# Side-chain swaps in a nanobody against a Neisseriaceae adhesin

The target is a Neisseriaceae adhesin, possibly a single domain: MNIKILLISALFLSGTAFSAPIDKDTLFYCQFNNGKQVRIEQHGDKIRYRFGKNLARPELAFEQPANQVFRNYLTPLLDDNQRREIIEIYLRNGSASYVATVTSTIGKPEYTLSAENADTKHIMTCKERGAFVNLRMALDLMPVLLDTY

The starting nanobody, numbered sequentially like the target, is: EVQLVESGGGLVQPGGSLRLSCAASGVTSDNYAMGWFRQAPGKGREFVATHLVIYNIGRTNYADSVKGRFTISRDNAGNSVYLQMNSLRAEDTAVYYCLFVEYGASRDATKYDYWGQGTQVTVSS

Here is the predicted structure of the unmutated complex.
Amino acid sequence: MNIKILLISALFLSGTAFSAPIDKDTLFYCQFNNGKQVRIEQHGDKIRYRFGKNLARPELAFEQPANQVFRNYLTPLLDDNQRREIIEIYLRNGSASYVATVTSTIGKPEYTLSAENADTKHIMTCKERGAFVNLRMALDLMPVLLDTY
Amino acid sequence: EVQLVESGGGLVQPGGSLRLSCAASGVTSDNYAMGWFRQAPGKGREFVATHLVIYNIGRTNYADSVKGRFTISRDNAGNSVYLQMNSLRAEDTAVYYCLFVEYGASRDATKYDYWGQGTQVTVSS
Repeated sequence: MNIKILLISALFLSGTAFSAPIDKDTLFYCQFNNGKQVRIEQHGDKIRYRFGKNLARPELAFEQPANQVFRNYLTPLLDDNQRREIIEIYLRNGSASYVATVTSTIGKPEYTLSAENADTKHIMTCKERGAFVNLRMALDLMPVLLDTY
Repeated sequence: EVQLVESGGGLVQPGGSLRLSCAASGVTSDNYAMGWFRQAPGKGREFVATHLVIYNIGRTNYADSVKGRFTISRDNAGNSVYLQMNSLRAEDTAVYYCLFVEYGASRDATKYDYWGQGTQVTVSS
């Protein structure tokens, strides 16, 4: 067997950088039914938002200081005594606001992304398969509203 | 300084309605919450309803005991919050307190809580 074939394989591995959609800095990632994706991630002292069919060439990308990303946490009780857990983070880019939300009932999470401005509101529901959410790792931006008793 | 003026309390029969108002002045933050807590005789203060505004996105939350009967709302300027209370019951009898919370420009900014003086709601035959 010729050793040159093995060297070609090694060069192939060193010549590509794969950006995994999920890593230690990922706060929220999913794919939607229309083939678009969203990734919200910690990037140093900033939070980076990317959206589109190809996250290397996103349709929308922005960053904001992490200390300007707010988090909301709610645990409402449903009519059948089931506790729902809701965690959200709030981002702003210009006049538009973006909310990433995880909602859990009995360990069946639903993930959504919404974009709002003065005139429009769009809500997109994530595909469950391949979704990753670690909003508890997000900076504790706004837990206090409901603990005022 | 934020100041709160509550109004709209009173005496009402079971099944009746009241509308509470809370006017805030001196507000300087775009990120805030307004809401209502209540305290019945011999009880601790309990959460009733809130309206949170972060980056112009509003969210409402209600205590389970009032959900479907009470509605929180605000005026267009965001300086006043209202609590529409329908289908009132004797157990809704309490002093109702307005709460206003300001959030600074960042999550590390000081949170400031402001409380109204309270308005009495009595539900009795």

Every structure and effect here is predicted, and none rests on a binding measurement.

## Trial 1: Ile54 to Trp, Ser106 to Tyr, Lys111 to Met

The template, meaning the best design so far, is initially the starting nanobody. Its Ile54 rests on target Phe70 and Tyr90, Ser106 meets target Asn67, and Lys111 grazes target Val144 and Asp147. Would this variant bind less well?

Yes, far less well, by prediction. No reliable binding pose emerges, so the cause stays unclear.

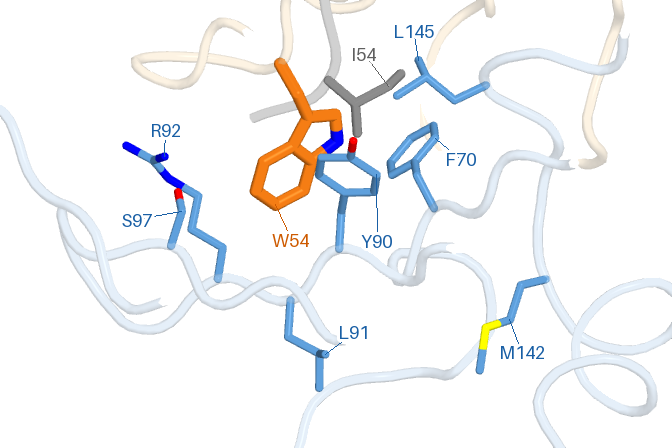
Ile54 to Trp near target Phe70 and Tyr90, with the old side chain gray, the new orange and target residues blue. Throughout, dashed lines are the polar contacts of just the one model drawn; only those that persist from model to model count as bonds in the text.

## Trial 2: Ala33 to Ser, Ile54 to Val, Arg107 to Lys

Ala33 lacks steady contacts, Ile54 touches target Phe70 and Tyr90, and Arg107 meets target Leu141 and shares a backbone hydrogen bond with target Asn67. How would you describe the impact on binding?

Strongly negative, the prediction says, with no dependable pose. Valine may underfill the space at 54, though no swap is isolated.

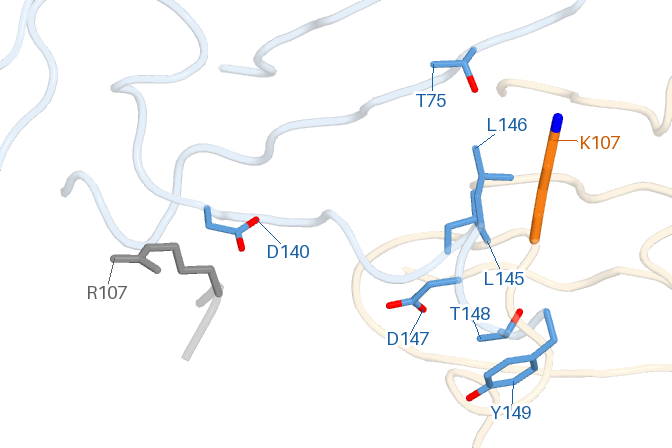
Arg107 to Lys, overlaid on the template's pose, near target Asp140 and Leu145.

## Trial 3: Ile54 to Pro, Tyr103 to Phe, Gly104 to Asp

Ile54 lies against target Phe70 and Tyr90, while Tyr103 and Gly104 only brush that phenylalanine. Do these swaps cost us anything?

Yes, much predicted binding is lost, and the pose becomes uncertain. Proline may distort the CDR2 loop.

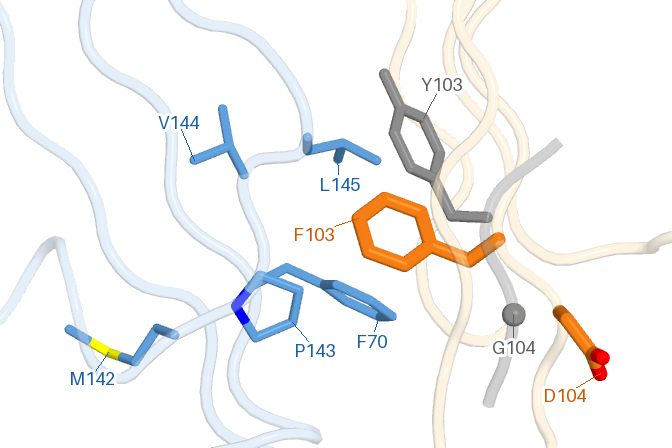
Tyr103 to Phe and Gly104 to Asp near target Phe70 and Val144.

## Trial 4: Asn56 to Trp, Arg59 to Asp, Lys111 to Thr

Arg59 forms a salt bridge with target Glu88, Asn56 skims target Arg92, and Lys111 makes only glancing contacts. Do the swaps improve binding?

No, predicted binding is far worse, with no trustworthy pose. Aspartate would plausibly repel target Glu88.

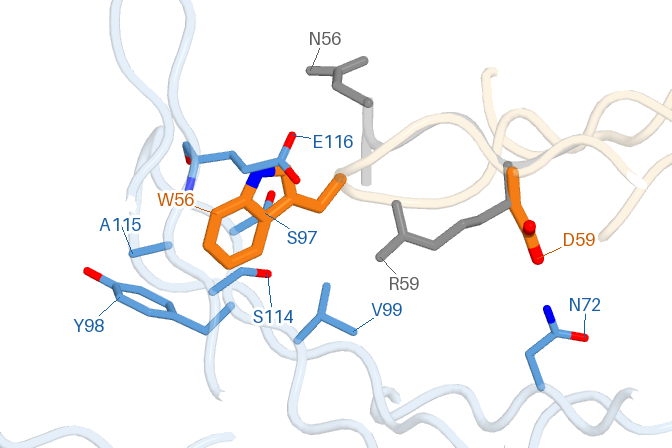
Asn56 to Trp and Arg59 to Asp, overlaid on the template's pose, near target Val99 and Glu116.

## Trial 5: Ala33 to Arg, Arg59 to Ser, Asp108 to Ser

Ala33 has no steady partner, Arg59 pairs with target Glu88, and Asp108 grazes target Asn67. Does this variant show enhanced affinity?

No, computed affinity is diminished. In a shifted pose, Arg33 and Phe47 reach target Tyr149, but Leu52 leaves target Leu145 and Ser59 merely brushes target Tyr90. The lost salt bridge probably contributes.

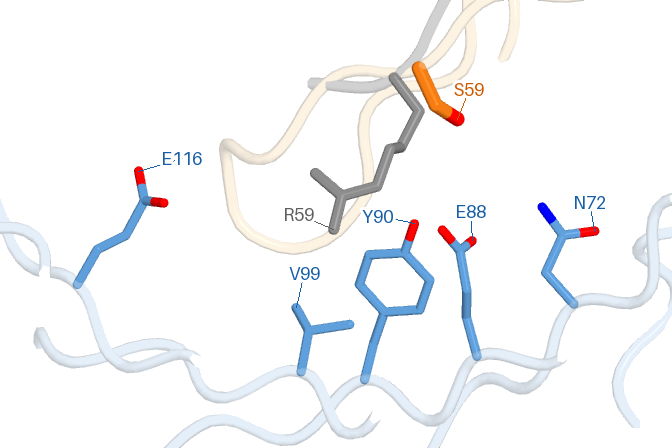
Arg59 to Ser near target Glu88 and Tyr90.

## Trial 6: Tyr55 to Asp, Ser106 to Gly, Lys111 to Gly

Tyr55 nestles among target Phe70, Tyr90, Leu91 and Arg92, hydrogen-bonding to target Gln68 and Ser97. Ser106 meets target Asn67, and Lys111 is peripheral. Would this variant bind less well?

Yes, it is expected to bind far less well. No convincing pose remains, perhaps because a small charged group cannot replace the ring's packing.

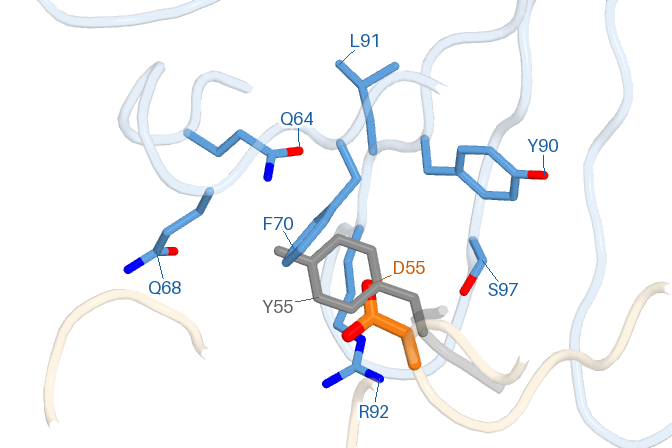
Tyr55 to Asp, overlaid on the template's pose, near target Phe70 and Tyr90.

## Trial 7: Ile57 to Ala, Arg59 to Tyr, Tyr103 to Ser

Ile57 covers target Tyr90, Ser97, Val99 and Glu116, Arg59 bridges to target Glu88, and Tyr103 skims target Phe70. What is the impact on binding?

Very negative, as modelled, and the pose is unresolved. Removing both strand packing and a charge pair probably undermines CDR2.

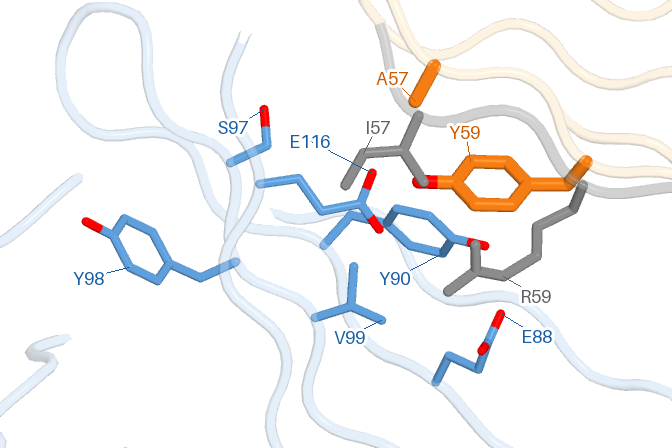
Arg59 to Tyr and Ile57 to Ala, overlaid on the template's pose, near target Glu88 and Val99.

## Trial 8: Leu52 to Met, Asn56 to Ile, Gly104 to Pro

Leu52 leans on target Leu145, Asn56 grazes target Arg92, and Gly104 brushes target Phe70. Do these swaps cost any binding?

No, predicted binding improves, and this becomes the template. The pose shifts and Ile56 settles against target Glu116 and Asn117, while Met52 touches only lightly and Pro104 has no steady contact. The added packing may explain the gain, but the swaps are inseparable here.

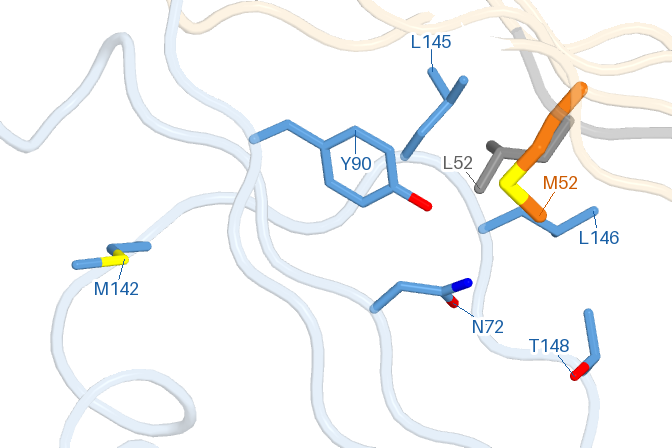
Leu52 to Met near target Asn72 and Leu145.

## Trial 9: Tyr55 to Glu, Arg59 to Tyr, Leu99 to Met

Tyr55 still lies against target Phe70 and Tyr90, Arg59 bonds to target Glu88 and Tyr90, and Leu99 meets target Leu146. Does this combination improve binding?

No, computed binding falls steeply, leaving no reliable pose. Two CDR2 anchors are probably lost together.

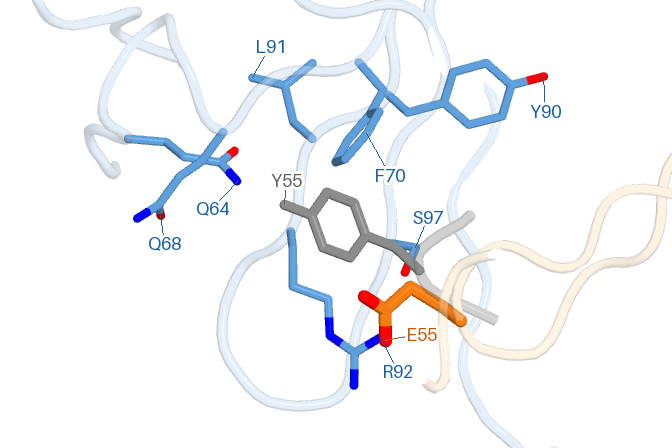
Tyr55 to Glu, overlaid on the template's pose, near target Phe70 and Arg92.

## Trial 10: Asn31 to Ser, Ala33 to Leu, Ile57 to Leu

Asn31 touches target Phe70, Ala33 abuts target Leu145 and Leu146, and Ile57 spans the strands around target Val99. Is affinity enhanced over the template?

No, predicted affinity is greatly diminished, with no settled pose. Leucine may crowd position 33 or branch awkwardly at 57.

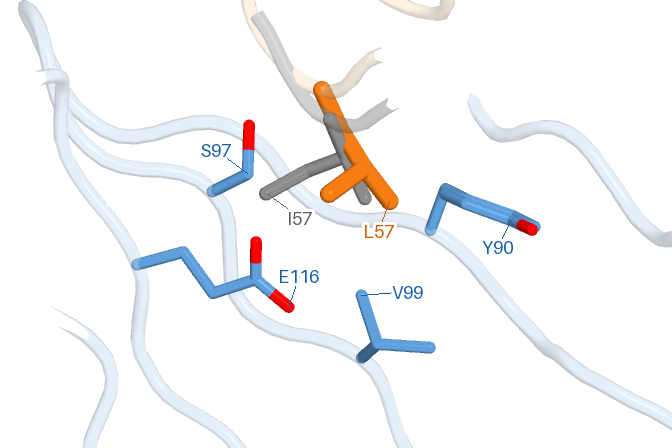
Ile57 to Leu near target Tyr90 and Val99.

## Trial 11: Tyr55 to Glu, Leu99 to Trp, Tyr103 to Trp

Both tyrosines press on target Phe70, and Leu99 on target Leu146. Would this variant bind less well?

Yes, far less well in the prediction, which finds no dependable pose. Glutamate probably suits the aromatic site poorly, and two tryptophans may overcrowd CDR3.

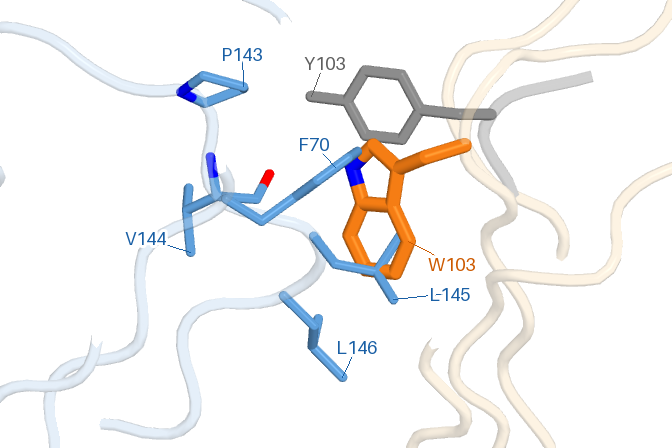
Tyr103 to Trp, overlaid on the template's pose, near target Phe70 and Leu145.

## Trial 12: Tyr32 to Leu, Arg59 to Thr, Val101 to Tyr

Val101 rests on target Leu145, which Tyr32 grazes, and Arg59 bonds to target Glu88 and Tyr90. How would you describe the impact?

Sharply negative for predicted binding, and the pose is uncertain. Short, neutral threonine cannot keep the salt bridge, a likely contributor.

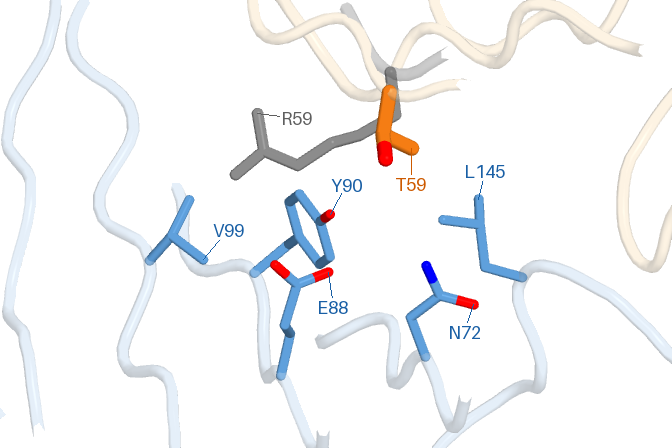
Arg59 to Thr near target Glu88 and Tyr90.

## Trial 13: Asn31 to Val, Tyr55 to Trp, Ala105 to Val

Asn31 and Tyr55 share target Phe70, Tyr55 also hydrogen-bonds to target Gln68 and Ser97, and Ala105 lacks a steady partner. Do the swaps cost us anything?

No, modelled binding gains, making this the template. Val31 keeps its contact, and Trp55 keeps the ring's packing without those hydrogen bonds. Val105 touches target Leu146 and forms backbone hydrogen bonds with target Leu145 and Asp147. As the pose shifts, Asp30 gains a salt bridge to target Arg92. Together, these additions seem to outweigh some packing lost by Ile54 and Ile57.

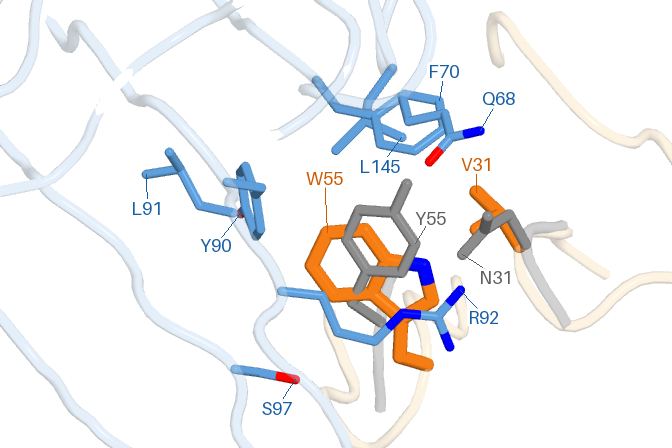
Tyr55 to Trp and Asn31 to Val near target Phe70, Tyr90 and Arg92.

## Trial 14: Asp30 to Gln, Ile56 to Val, Val105 to Ile

Asp30 pairs with target Arg92, Ile56 covers target Ser97, Glu116 and Asn117, and Val105 holds the target's tail around Leu146. Do these swaps improve binding?

No, predicted binding worsens. Ile105 preserves the tail contacts, but Gln30 offers only a hydrogen bond and Val56 loses target Ser97. Less charge attraction and thinner packing are plausible causes.

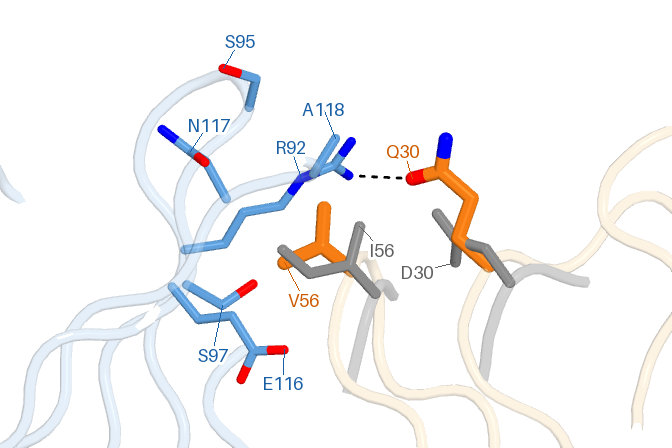
Ile56 to Val and Asp30 to Gln near target Arg92 and Glu116.

## Trial 15: Ser29 to Phe, Thr50 to Ile, Ile57 to Val

Ser29 and Thr50 make no steady contact, while Ile57 touches target Tyr90 and Ser97. Does this variant show enhanced affinity?

Yes, computed affinity is enhanced, and it becomes the template. Val57 sits on target Tyr90 and Val99. In the framework, Asp64 and Lys67 reach target Leu77, and Asp64 bridges to target Arg83, though Met52 loses packing. Phe29 and Ile50 still lack contacts, so any contribution from them is presumably indirect.

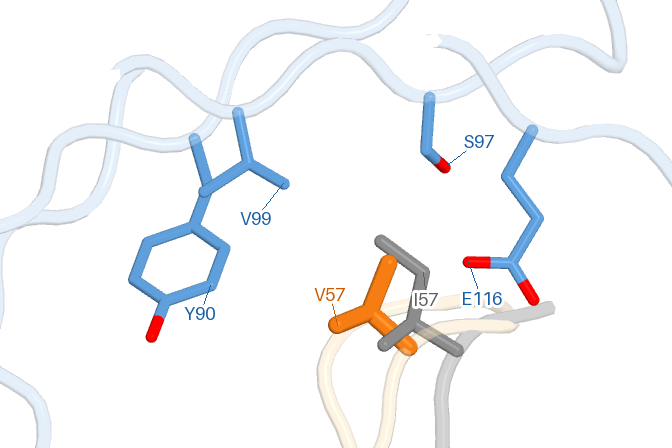
Ile57 to Val near target Tyr90 and Val99.

## Trial 16: Val31 to Glu, Trp55 to Glu, Val105 to Phe

Val31 and Trp55 both cover target Phe70, and Val105 pairs with the backbone of the target's tail. Would this variant bind less well?

Yes, predicted binding is far weaker, without a credible pose. Burying two carboxylates beside an aromatic ring is probably costly.

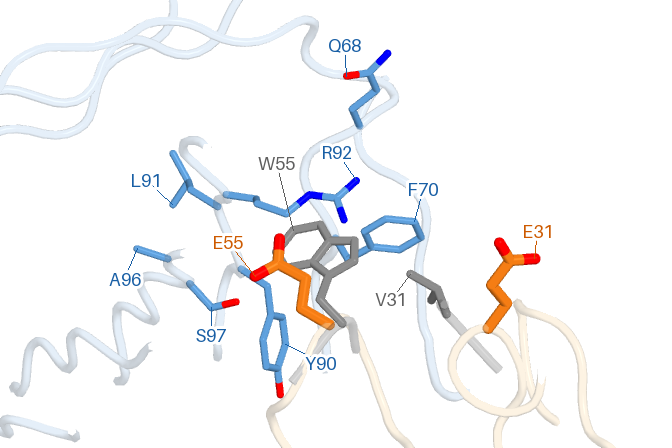
Trp55 to Glu and Val31 to Glu, overlaid on the template's pose, near target Phe70 and Tyr90.

## Trial 17: Met52 to Tyr, Pro104 to Thr, Ser106 to Gly

Met52 skims target Leu74 and Leu146, Pro104 rests on target Val144 and Asp147, and Ser106 grazes the latter. What is the impact on binding?

Heavily negative, by prediction. Tyr52 gains packing and a hydrogen bond to target Glu88, but Thr104 and Gly106 have no steady contacts, and the Asp30 and Asp64 salt bridges vanish. The shifted pose apparently sacrifices more than it gains.

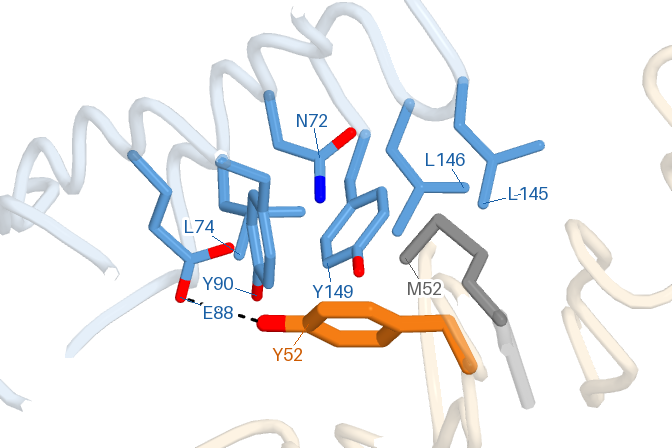
Met52 to Tyr near target Leu74, Glu88 and Leu146.

## Trial 18: Ile54 to Leu, Tyr103 to Phe, Ser106 to Thr

Ile54 meets target Tyr90 and Leu145, Tyr103 touches target Phe70, Pro143 and Leu145, and Ser106 brushes target Asp147. Do these swaps cost anything?

Yes, a great deal of predicted binding. Leu54 adds target Phe70, but Phe103 loses target Pro143, and framework contacts with target Leu77 and Leu78 thin out. These modest changes do not fully explain the drop.

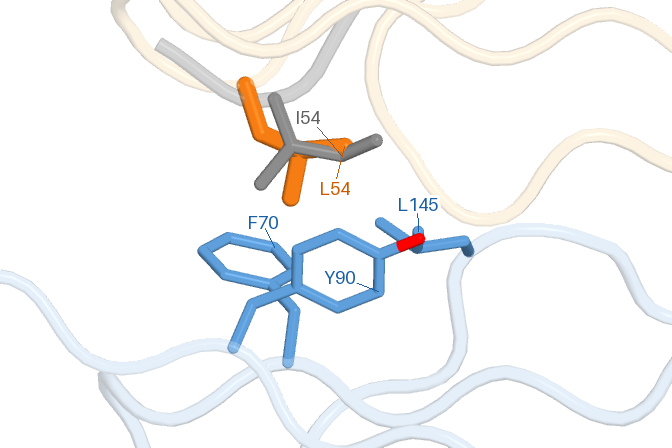
Ile54 to Leu near target Phe70, Tyr90 and Leu145.

## What the target wants

The best design comes from trial 15, includes the swaps of trials 8 and 13, and is predicted to bind far better than the start: EVQLVESGGGLVQPGGSLRLSCAASGVTFDVYAMGWFRQAPGKGREFVAIHMVIWIVGRTNYADSVKGRFTISRDNAGNSVYLQMNSLRAEDTAVYYCLFVEYPVSRDATKYDYWGQGTQVTVSS

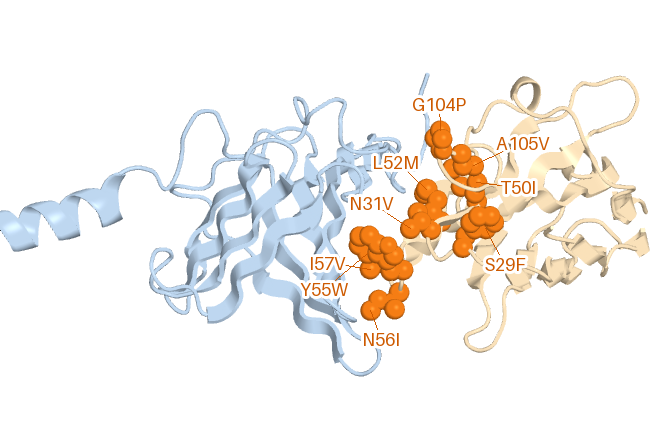
The final complex, with the target pale blue, the binder pale orange and changed side chains as orange spheres.

The predictions favor a hydrophobic CDR2 across the target's strands: a large aromatic at 55 against target Phe70 and Tyr90, surrounded by beta-branched Ile54, Ile56 and Val57. Val31 and Tyr103 also cover target Phe70, while Pro104 and Val105 hold the target's tail through packing and, at 105, backbone hydrogen bonds.

Around this core they favor complementary charges, with binder Asp30, Arg59, Asp64 and Lys67 facing target Arg92, Glu88, Arg83 and Asp79, respectively.

They disfavor acids at binder position 55 and every tested replacement of Ile54, Arg59 or Tyr103, including conservative ones. Because the swaps always come in threes, each of these preferences remains an inference.